# Side-chain changes in a minibinder against a Frankiaceae DUF732 protein

The site on this DUF732 domain-containing protein from Frankiaceae poses a problem of mixed chemistry. Its largely helical surface sets aromatic rings, leucines and methionines beside polar amides. A binder has to cover the greasy side chains while leaving the polar groups a partner or access to water.

Target sequence: MPASPTADSGDAADTGDAADTSTYVSQFRRQFPDLAEGKTDAQILSDGEADCSDMAASWKMVTPSMGQRYSLGSSTADQAVLYNIALLDMFALCPAR

Starting binder, 80 residues: QISKEIEEYLKEKIEALKKRDPNEVVVEFNNRIPDLIEKYLKEKGELTNENFFRILKKVGTRFYIALMKTRREKALAAAQ

Predicted structure:
Amino acid sequence: MPASPTADSGDAADTGDAADTSTYVSQFRRQFPDLAEGKTDAQILSDGEADCSDMAASWKMVTPSMGQRYSLGSSTADQAVLYNIALLDMFALCPAR
Amino acid sequence: QISKEIEEYLKEKIEALKKRDPNEVVVEFNNRIPDLIEKYLKEKGELTNENFFRILKKVGTRFYIALMKTRREKALAAAQ
Repeated sequence: MPASPTADSGDAADTGDAADTSTYVSQFRRQFPDLAEGKTDAQILSDGEADCSDMAASWKMVTPSMGQRYSLGSSTADQAVLYNIALLDMFALCPAR
Repeated sequence: QISKEIEEYLKEKIEALKKRDPNEVVVEFNNRIPDLIEKYLKEKGELTNENFFRILKKVGTRFYIALMKTRREKALAAAQ
């Protein structure tokens, strides 16, 4: 039986459905450096996966749980950050289903 | 495939990225697109979590690609 971790950095299939964790982490660090400070790649991915779960449960792009997760509030600037995170989540991390 | 209403909205917002502050457009897009998808799927009697997120990811991916392209072009222009 193949080992569970064998495909962690496999070819980026052009299906558009597969998670691209390398792209997600690099873009998260580039776009949100203050939020990425002090976090490992695994922590960034874990937070993103939690975002995906929140969106699936709520049918919304941004939820109060996401605000709590990233310590961002209701200001226009904080909300814009959350909305940009949600777009990156959808693009690179969240499954089509 | 997605409805004509959703397709036209997506194209409108992609064009808006070129003319307006991208963060304003992102907020507008994220706030409106779930409602449009829900409306479409409700009208077809196909509103399920699976169908909603299938469309959301397709539309969101197209918007995100356009957003990153616009941000890259604006950053390049500012550096010159």

The starting design meets the site mainly through its second and third helices. All structures and outcomes here come from computation, and no affinity has been measured. Each candidate is built on, and compared with, the template, meaning the best design so far. Changes always refer to binder residues.

## p.Arg71Ser

Against the template, p.Arg71Ser is at a large disadvantage in predicted binding. Arg71, on helix 3, hydrogen-bonds to target Asn84, whereas serine makes no lasting contact, probably for lack of reach. Binder Asn23 also loses its bond to Asn84, and binder Val26 and Lys57 lose contacts of their own. Arg71 stays.

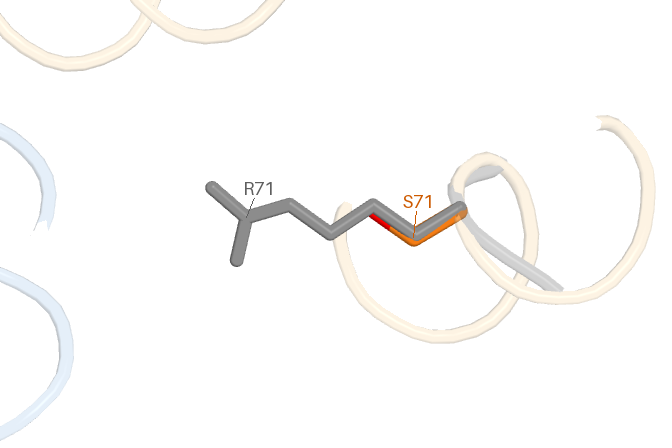
p.Arg71Ser, with the old binder overlaid on the new pose, the old side chain gray and the new one orange; target residues, blue in the close-ups, are too distant to appear here. Dashes in these pictures mark polar contacts in a single prediction; some don't hold up in repeat predictions, and the text doesn't count them.

## p.Asn49Phe, p.Phe63Leu and p.Leu67Arg

With p.Asn49Phe, p.Phe63Leu and p.Leu67Arg, predicted binding is greatly diminished. All lie on helix 3. In the template, Asn49 bonds to the backbone of target Ala56 and rests on Trp59, Phe63 meets target Leu87, and Leu67 grazes target Asn84 and Leu87. The candidate has no reliable placement, so its contacts cannot be read and no single change can be blamed. None is kept.

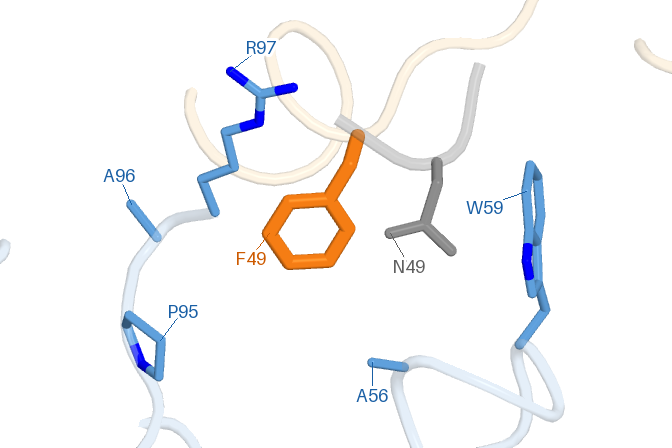
p.Asn49Phe overlaid on the earlier pose, near target Ala56, Trp59 and Arg97.

## p.Asn23Asp

Modelled binding after p.Asn23Asp is better than that of the template. This helix 2 residue keeps its hydrogen bond to target Asn84 and now also lies against target Ala80. Aspartate is almost the same shape as asparagine, but its charged carboxylate is a stronger hydrogen-bond acceptor, which may suit the target's amide. Asp23 enters the template.

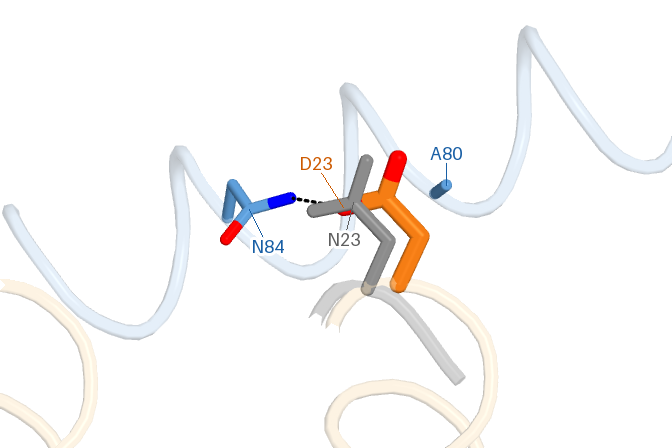
p.Asn23Asp beside target Ala80 and Asn84.

## p.Thr61Val

Owing to p.Thr61Val, the complex is predicted to weaken. Replacing a hydroxyl with a methyl on helix 3 leaves the contact with target Phe91 in place and brings no new partner. Elsewhere, binder Asn30 comes away from target Leu87. The local contacts do not explain the decline, and the template keeps Thr61.

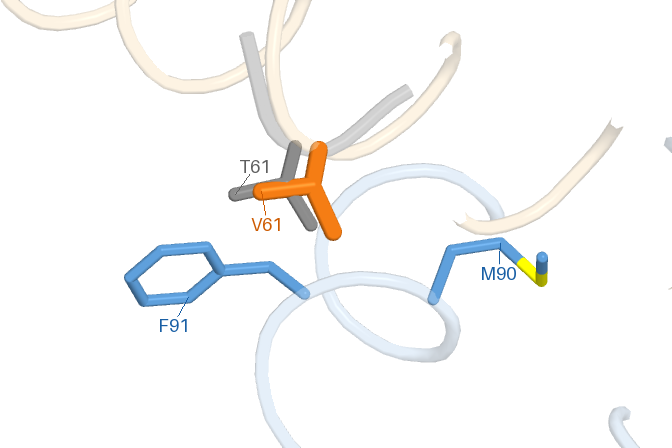
p.Thr61Val beside target Met90 and Phe91.

## p.Pro34Ala

The p.Pro34Ala candidate is expected to bind much worse. Pro34, on helix 2, only brushes target Trp59 and Met61, and alanine still brushes Trp59. The larger losses are remote: binder Asp23 gives up its bond to target Asn84, Val26 leaves target Leu87, and Asn31 stops resting on target Tyr83. Proline restricts the backbone, so it may set how this helix meets the site. It is retained.

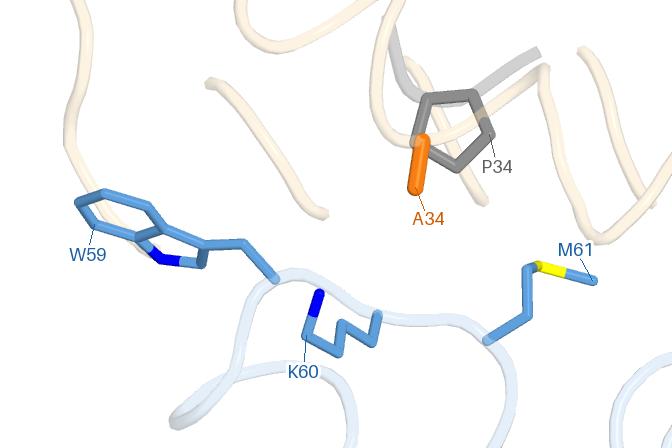
p.Pro34Ala near target Trp59, Lys60 and Met61.

## p.Phe52Leu, p.Ile65Lys and p.Arg71His

Compared with the template, the binder carrying p.Phe52Leu, p.Ile65Lys and p.Arg71His shows essentially no change in predicted affinity. The pose shifts, however. On helix 3, positions 52 and 65 let go of target Trp59 and Phe91, respectively. His71 trades the bond to target Asn84 for one to Gln27 and lies against target Arg30.

Binder Asp23 leaves target Ala80 and Asn84 to form a salt bridge with that arginine, while binder Phe29 reaches target Phe91. The new contacts apparently offset the lost ones, and the template stands.

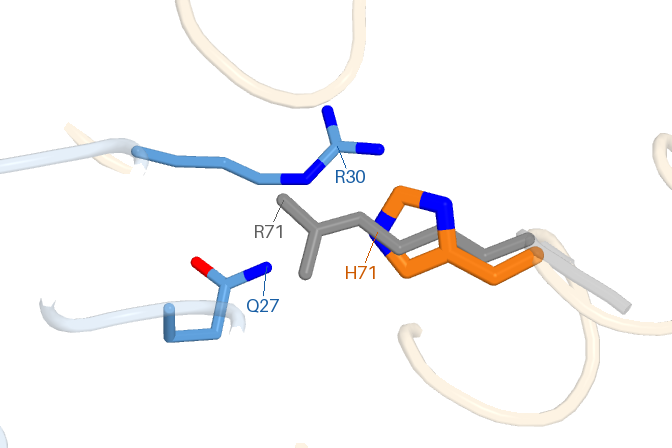
p.Arg71His beside target Gln27 and Arg30, with the old binder overlaid on the new pose.

## p.Asp23Asn, p.Asn49Asp and p.Thr61Val

Between this candidate, with p.Asp23Asn, p.Asn49Asp and p.Thr61Val, and the template, the predicted advantage goes to the template. Asn23 holds both target Ala80 and Asn84, so the Ala80 contact is not unique to aspartate. Asp49 stays on target Trp59 and bonds to it instead of the Ala56 backbone. Val61 still meets target Phe91, while binder Asn30, Asn31 and Glu50 lose packing.

Asn23 and Val61 have each been the poorer choice in single comparisons, so the effect of Asp49 is unresolved. All are dropped.

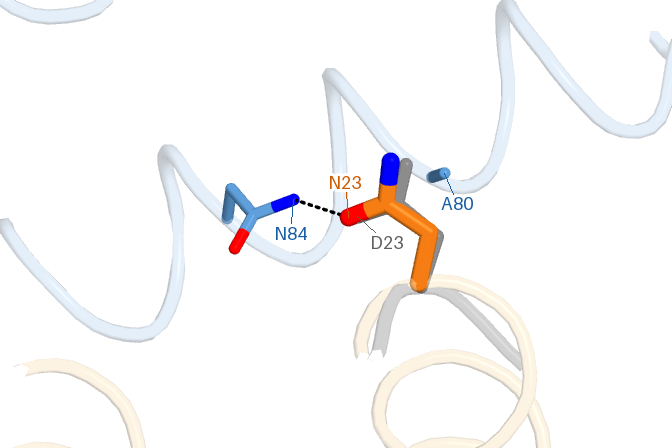
p.Asp23Asn beside target Ala80 and Asn84.

## p.Asn49Ser

With p.Asn49Ser, computed binding is preserved. Serine still lies against target Trp59 but lacks the bond to the Ala56 backbone, and binder Asn31 loses its packing against target Tyr83. The backbone bond seems dispensable, perhaps because water can replace it. With nothing gained, Asn49 stays.

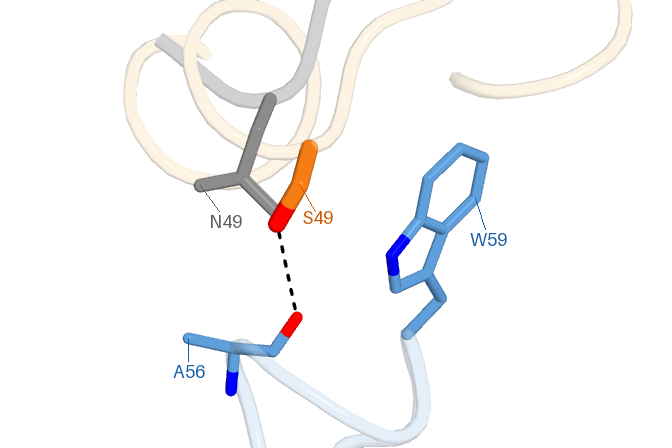
p.Asn49Ser near target Ala56 and Trp59.

## p.Pro34Tyr, p.Leu56Met and p.Leu67Lys

Predicted binding after p.Pro34Tyr, p.Leu56Met and p.Leu67Lys is worse than that of the template. Tyr34 reaches further than proline, covering target Lys60 and Met61 and bonding to the latter's backbone. On helix 3, Met56 keeps leucine's partners, target Met61 and Met90, and Lys67 settles against target Asn84.

Binder Asn49 gains a bond to target Trp59, but Val26 leaves target Leu87, and Asn30 loses target Met61 and its bond to the Tyr83 backbone. The new contacts may come at the cost of helix 2's fit. None of the changes is kept.

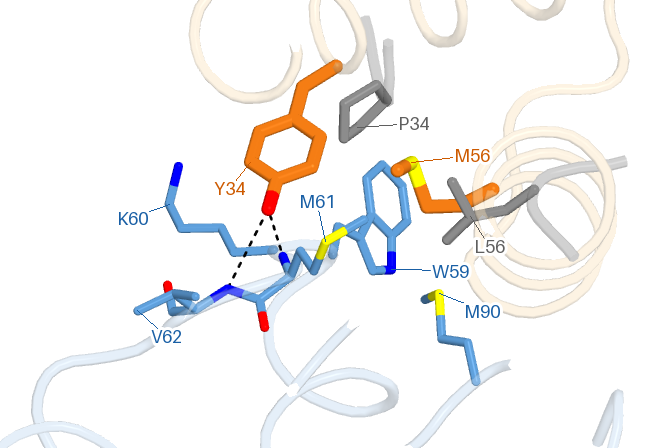
p.Pro34Tyr and p.Leu56Met near target Trp59, Lys60, Met61 and Met90.

## p.Thr48Leu, p.Arg54Ile and p.Ile65Met

Under p.Thr48Leu, p.Arg54Ile and p.Ile65Met, the modelled complex weakens sharply. Loop residue Thr48 and helix 3 residue Arg54 only skim target Trp59 and Ala96, respectively, while Ile65 rests on target Phe91. None of the replacements holds a contact, so the added hydrophobic surface appears to go unused. Binder Asp23, Val26 and Asn30 also lose interactions with target Asn84, Leu87 and Tyr83, in that order. The cause cannot be narrowed to one change, and the template stands.

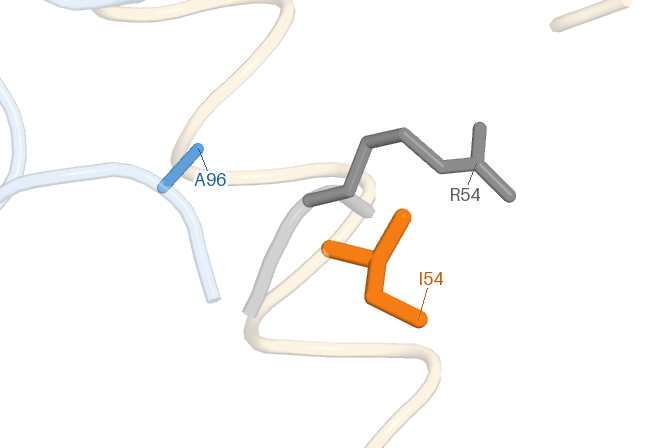
p.Arg54Ile near target Ala96.

## p.Asp23Phe

The p.Asp23Phe candidate is predicted to bind far worse. Aspartate fits against target Ala80 and bonds to Asn84, but with phenylalanine no dependable pose emerges. The ring cannot form that bond and may be too bulky for a spot that accepts both aspartate and asparagine. Asp23 stays.

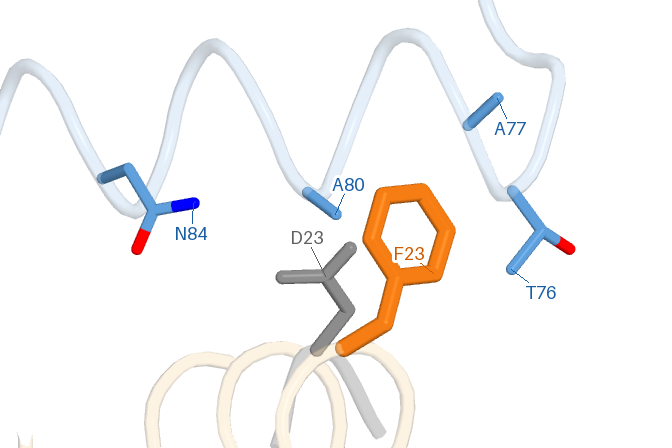
p.Asp23Phe near target Thr76, Ala80 and Asn84.

## p.Val26Glu, p.Tyr64Ile and p.Met68Leu

Relative to the template, the binder carrying p.Val26Glu, p.Tyr64Ile and p.Met68Leu shows a large loss of predicted affinity. Val26, on helix 2, normally covers target Tyr83 and Leu87. On helix 3, Tyr64 spans target Leu87, Leu88 and Phe91 and bonds to Gln31, which Met68 also touches.

The candidate cannot be placed with confidence. A charge on the hydrophobic patch and the loss of tyrosine's ring and hydroxyl are both plausible causes, but neither is tested alone. The changes are discarded.

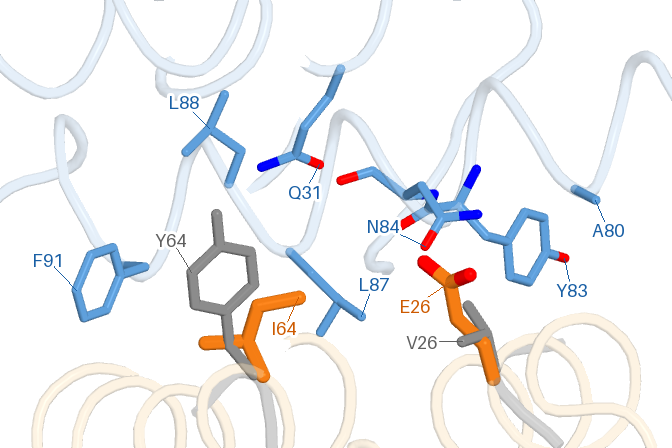
p.Tyr64Ile and p.Val26Glu overlaid on the earlier pose, near target Gln31, Tyr83, Leu87 and Phe91.

## p.Asn30Leu, p.Phe52Glu and p.Thr61Val

Against the template, p.Asn30Leu, p.Phe52Glu and p.Thr61Val together hold a large advantage in predicted binding. On helix 2, Leu30 gives up asparagine's contact with target Met61 and its bond to the Tyr83 backbone, and sits among target Trp59, Tyr83 and Leu87. Glu52 makes no lasting contact where phenylalanine met Trp59. Val61 now touches target Met90 as well as Phe91.

Target Trp59 changes partners, losing binder Leu47 and Asn49 and gaining Pro34 alongside Leu30. Binder Val27 and Asn31 also reach target Gln79. Leucine plausibly suits these hydrophobic surroundings better than an amide, but its contribution is not isolated, and Val61 was unfavorable alone. All three changes enter the template.

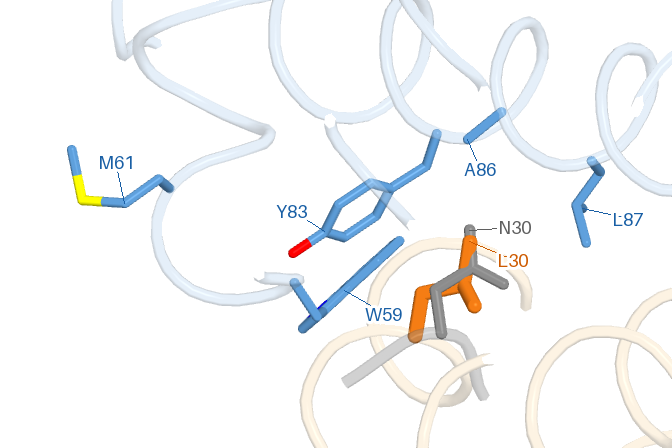
p.Asn30Leu among target Trp59, Met61, Tyr83 and Leu87.

## p.Ile6Glu, p.Tyr9Phe and p.Asn31Asp

With p.Ile6Glu, p.Tyr9Phe and p.Asn31Asp, predicted binding is maintained. Positions 6 and 9, on helix 1, have no persistent target contact before or after. On helix 2, Asp31 keeps the hydrogen bonds to target Gln79 and Tyr83, though it no longer lies against the tyrosine. Either an amide or a carboxylate seems able to serve these partners. The template is unchanged.

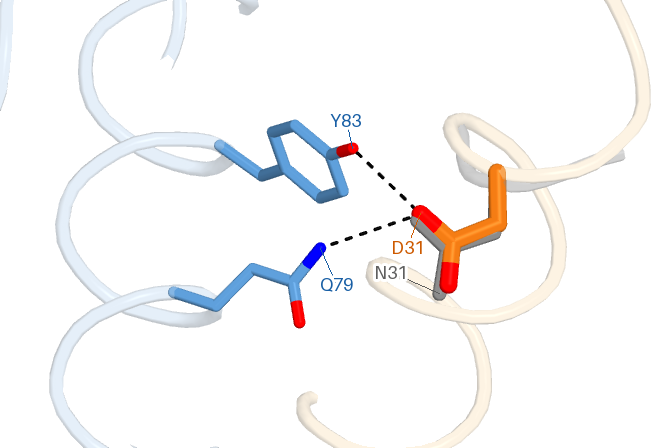
p.Asn31Asp beside target Gln79 and Tyr83.

## p.Val27Ile

Computed binding after p.Val27Ile is on par with that of the template. The larger helix 2 side chain keeps target Ala80 and Tyr83 but loses Gln79. Binder Asn31 also loses its bond to Gln79, and Lys57 its bond to the backbone of target Pro95. The extra carbon appears to be tolerated without benefit, so Val27 stays.

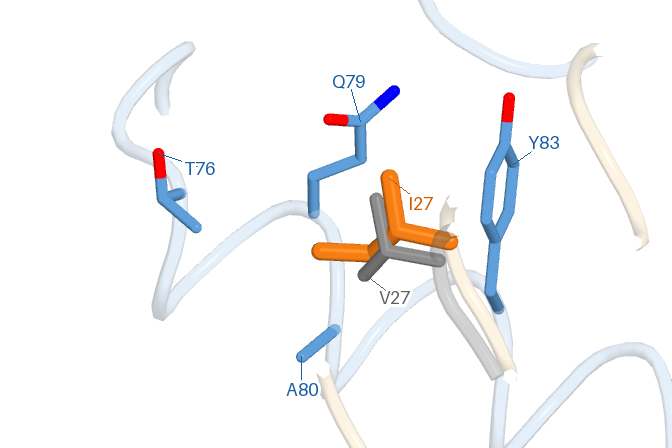
p.Val27Ile near target Gln79, Ala80 and Tyr83.

## p.Glu50Asp

After p.Glu50Asp, the complex is predicted to hold about as well as before. Glu50, on helix 3, has no stable target partner in this template, and aspartate merely grazes target Ala56. Binder Lys57 loses its bond to the backbone of target Pro95 at no evident cost. Shortening a peripheral acid seems to matter little, and Glu50 remains.

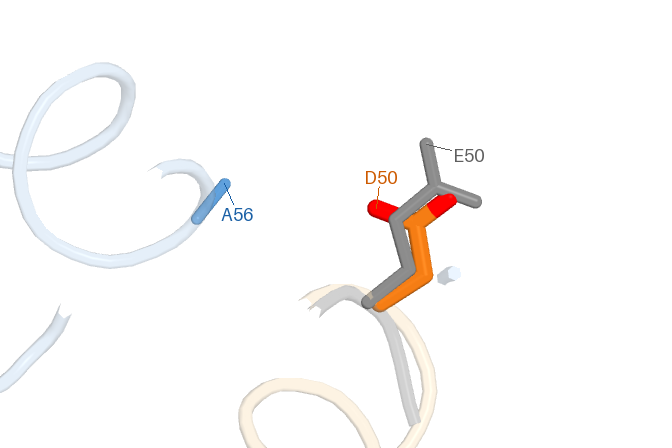
p.Glu50Asp near target Ala56, with the old binder overlaid on the new pose.

## p.Asp23Asn, p.Leu30Phe and p.Phe63Leu

The candidate with p.Asp23Asn, p.Leu30Phe and p.Phe63Leu is expected to bind about as well as the template. Asn23 keeps target Ala80 and Asn84, and Leu63 keeps target Leu87. Phe30 retains leucine's partners, target Trp59, Tyr83 and Leu87, and extends to Met90. Binder Asn31, however, loses its bonds to target Gln79 and Tyr83. Gains and losses may cancel, and none of the changes is adopted.

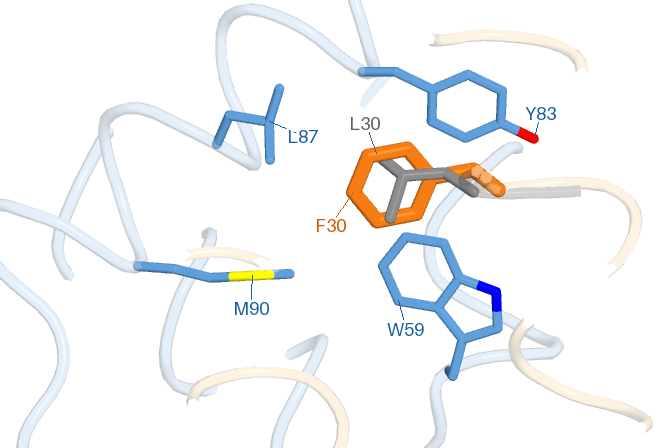
p.Leu30Phe among target Trp59, Tyr83, Leu87 and Met90.

## The resulting design

The best design carries p.Asn23Asp, p.Asn30Leu, p.Phe52Glu and p.Thr61Val. Its interface is modelled with confidence, and it is predicted to bind far better than the starting binder.

Final sequence: QISKEIEEYLKEKIEALKKRDPDEVVVEFLNRIPDLIEKYLKEKGELTNENEFRILKKVGVRFYIALMKTRREKALAAAQ

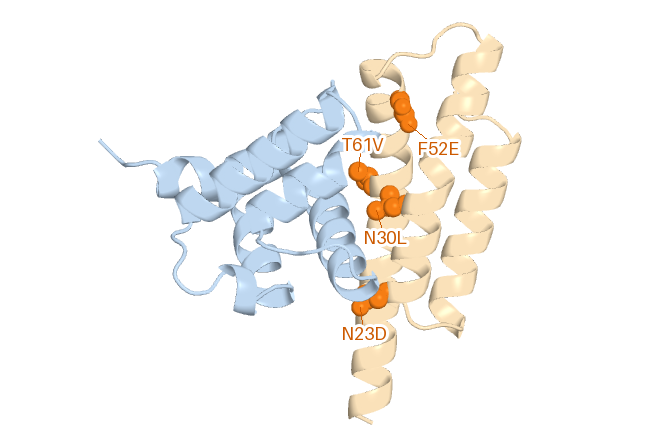
The whole final complex, with the target pale blue, the binder pale orange and side chains that differ from the start as orange spheres.

## What this target wants from a binder

The predictions favor hydrophobic cover over target Trp59, Tyr83, Leu87, Met90 and Phe91. Helix 2 supplies it through Val26, valine or isoleucine at 27, and Leu30, where phenylalanine also fits in combination. Helix 3 contributes Leu56, Val61, Phe63, Tyr64 and Ile65, with Phe53 nearby on target Met55, Ala56 and Cys94. Val61 is supported only together with Leu30 and Glu52.

Around this patch, the models favor polar groups that can reach their partners. Target Asn84 pairs with a small polar residue at binder position 23, preferably aspartate, and with the long Arg71. Asparagine or aspartate at binder position 31 serves target Gln79 and Tyr83. The binder's Tyr64 bonds to target Gln31, and its Lys57 to the backbone of target Cys94 and Pro95. Binder Pro34 is worth keeping, possibly for its shape.

The predictions argue against phenylalanine at 23, alanine at 34 and serine at 71. Charging position 26 while removing Tyr64 also fares badly, as does the set of hydrophobic replacements at 48, 54 and 65. Conservative swaps at 27, 49 and 50 bring no expected gain, and a new local contact is best judged alongside what it displaces elsewhere.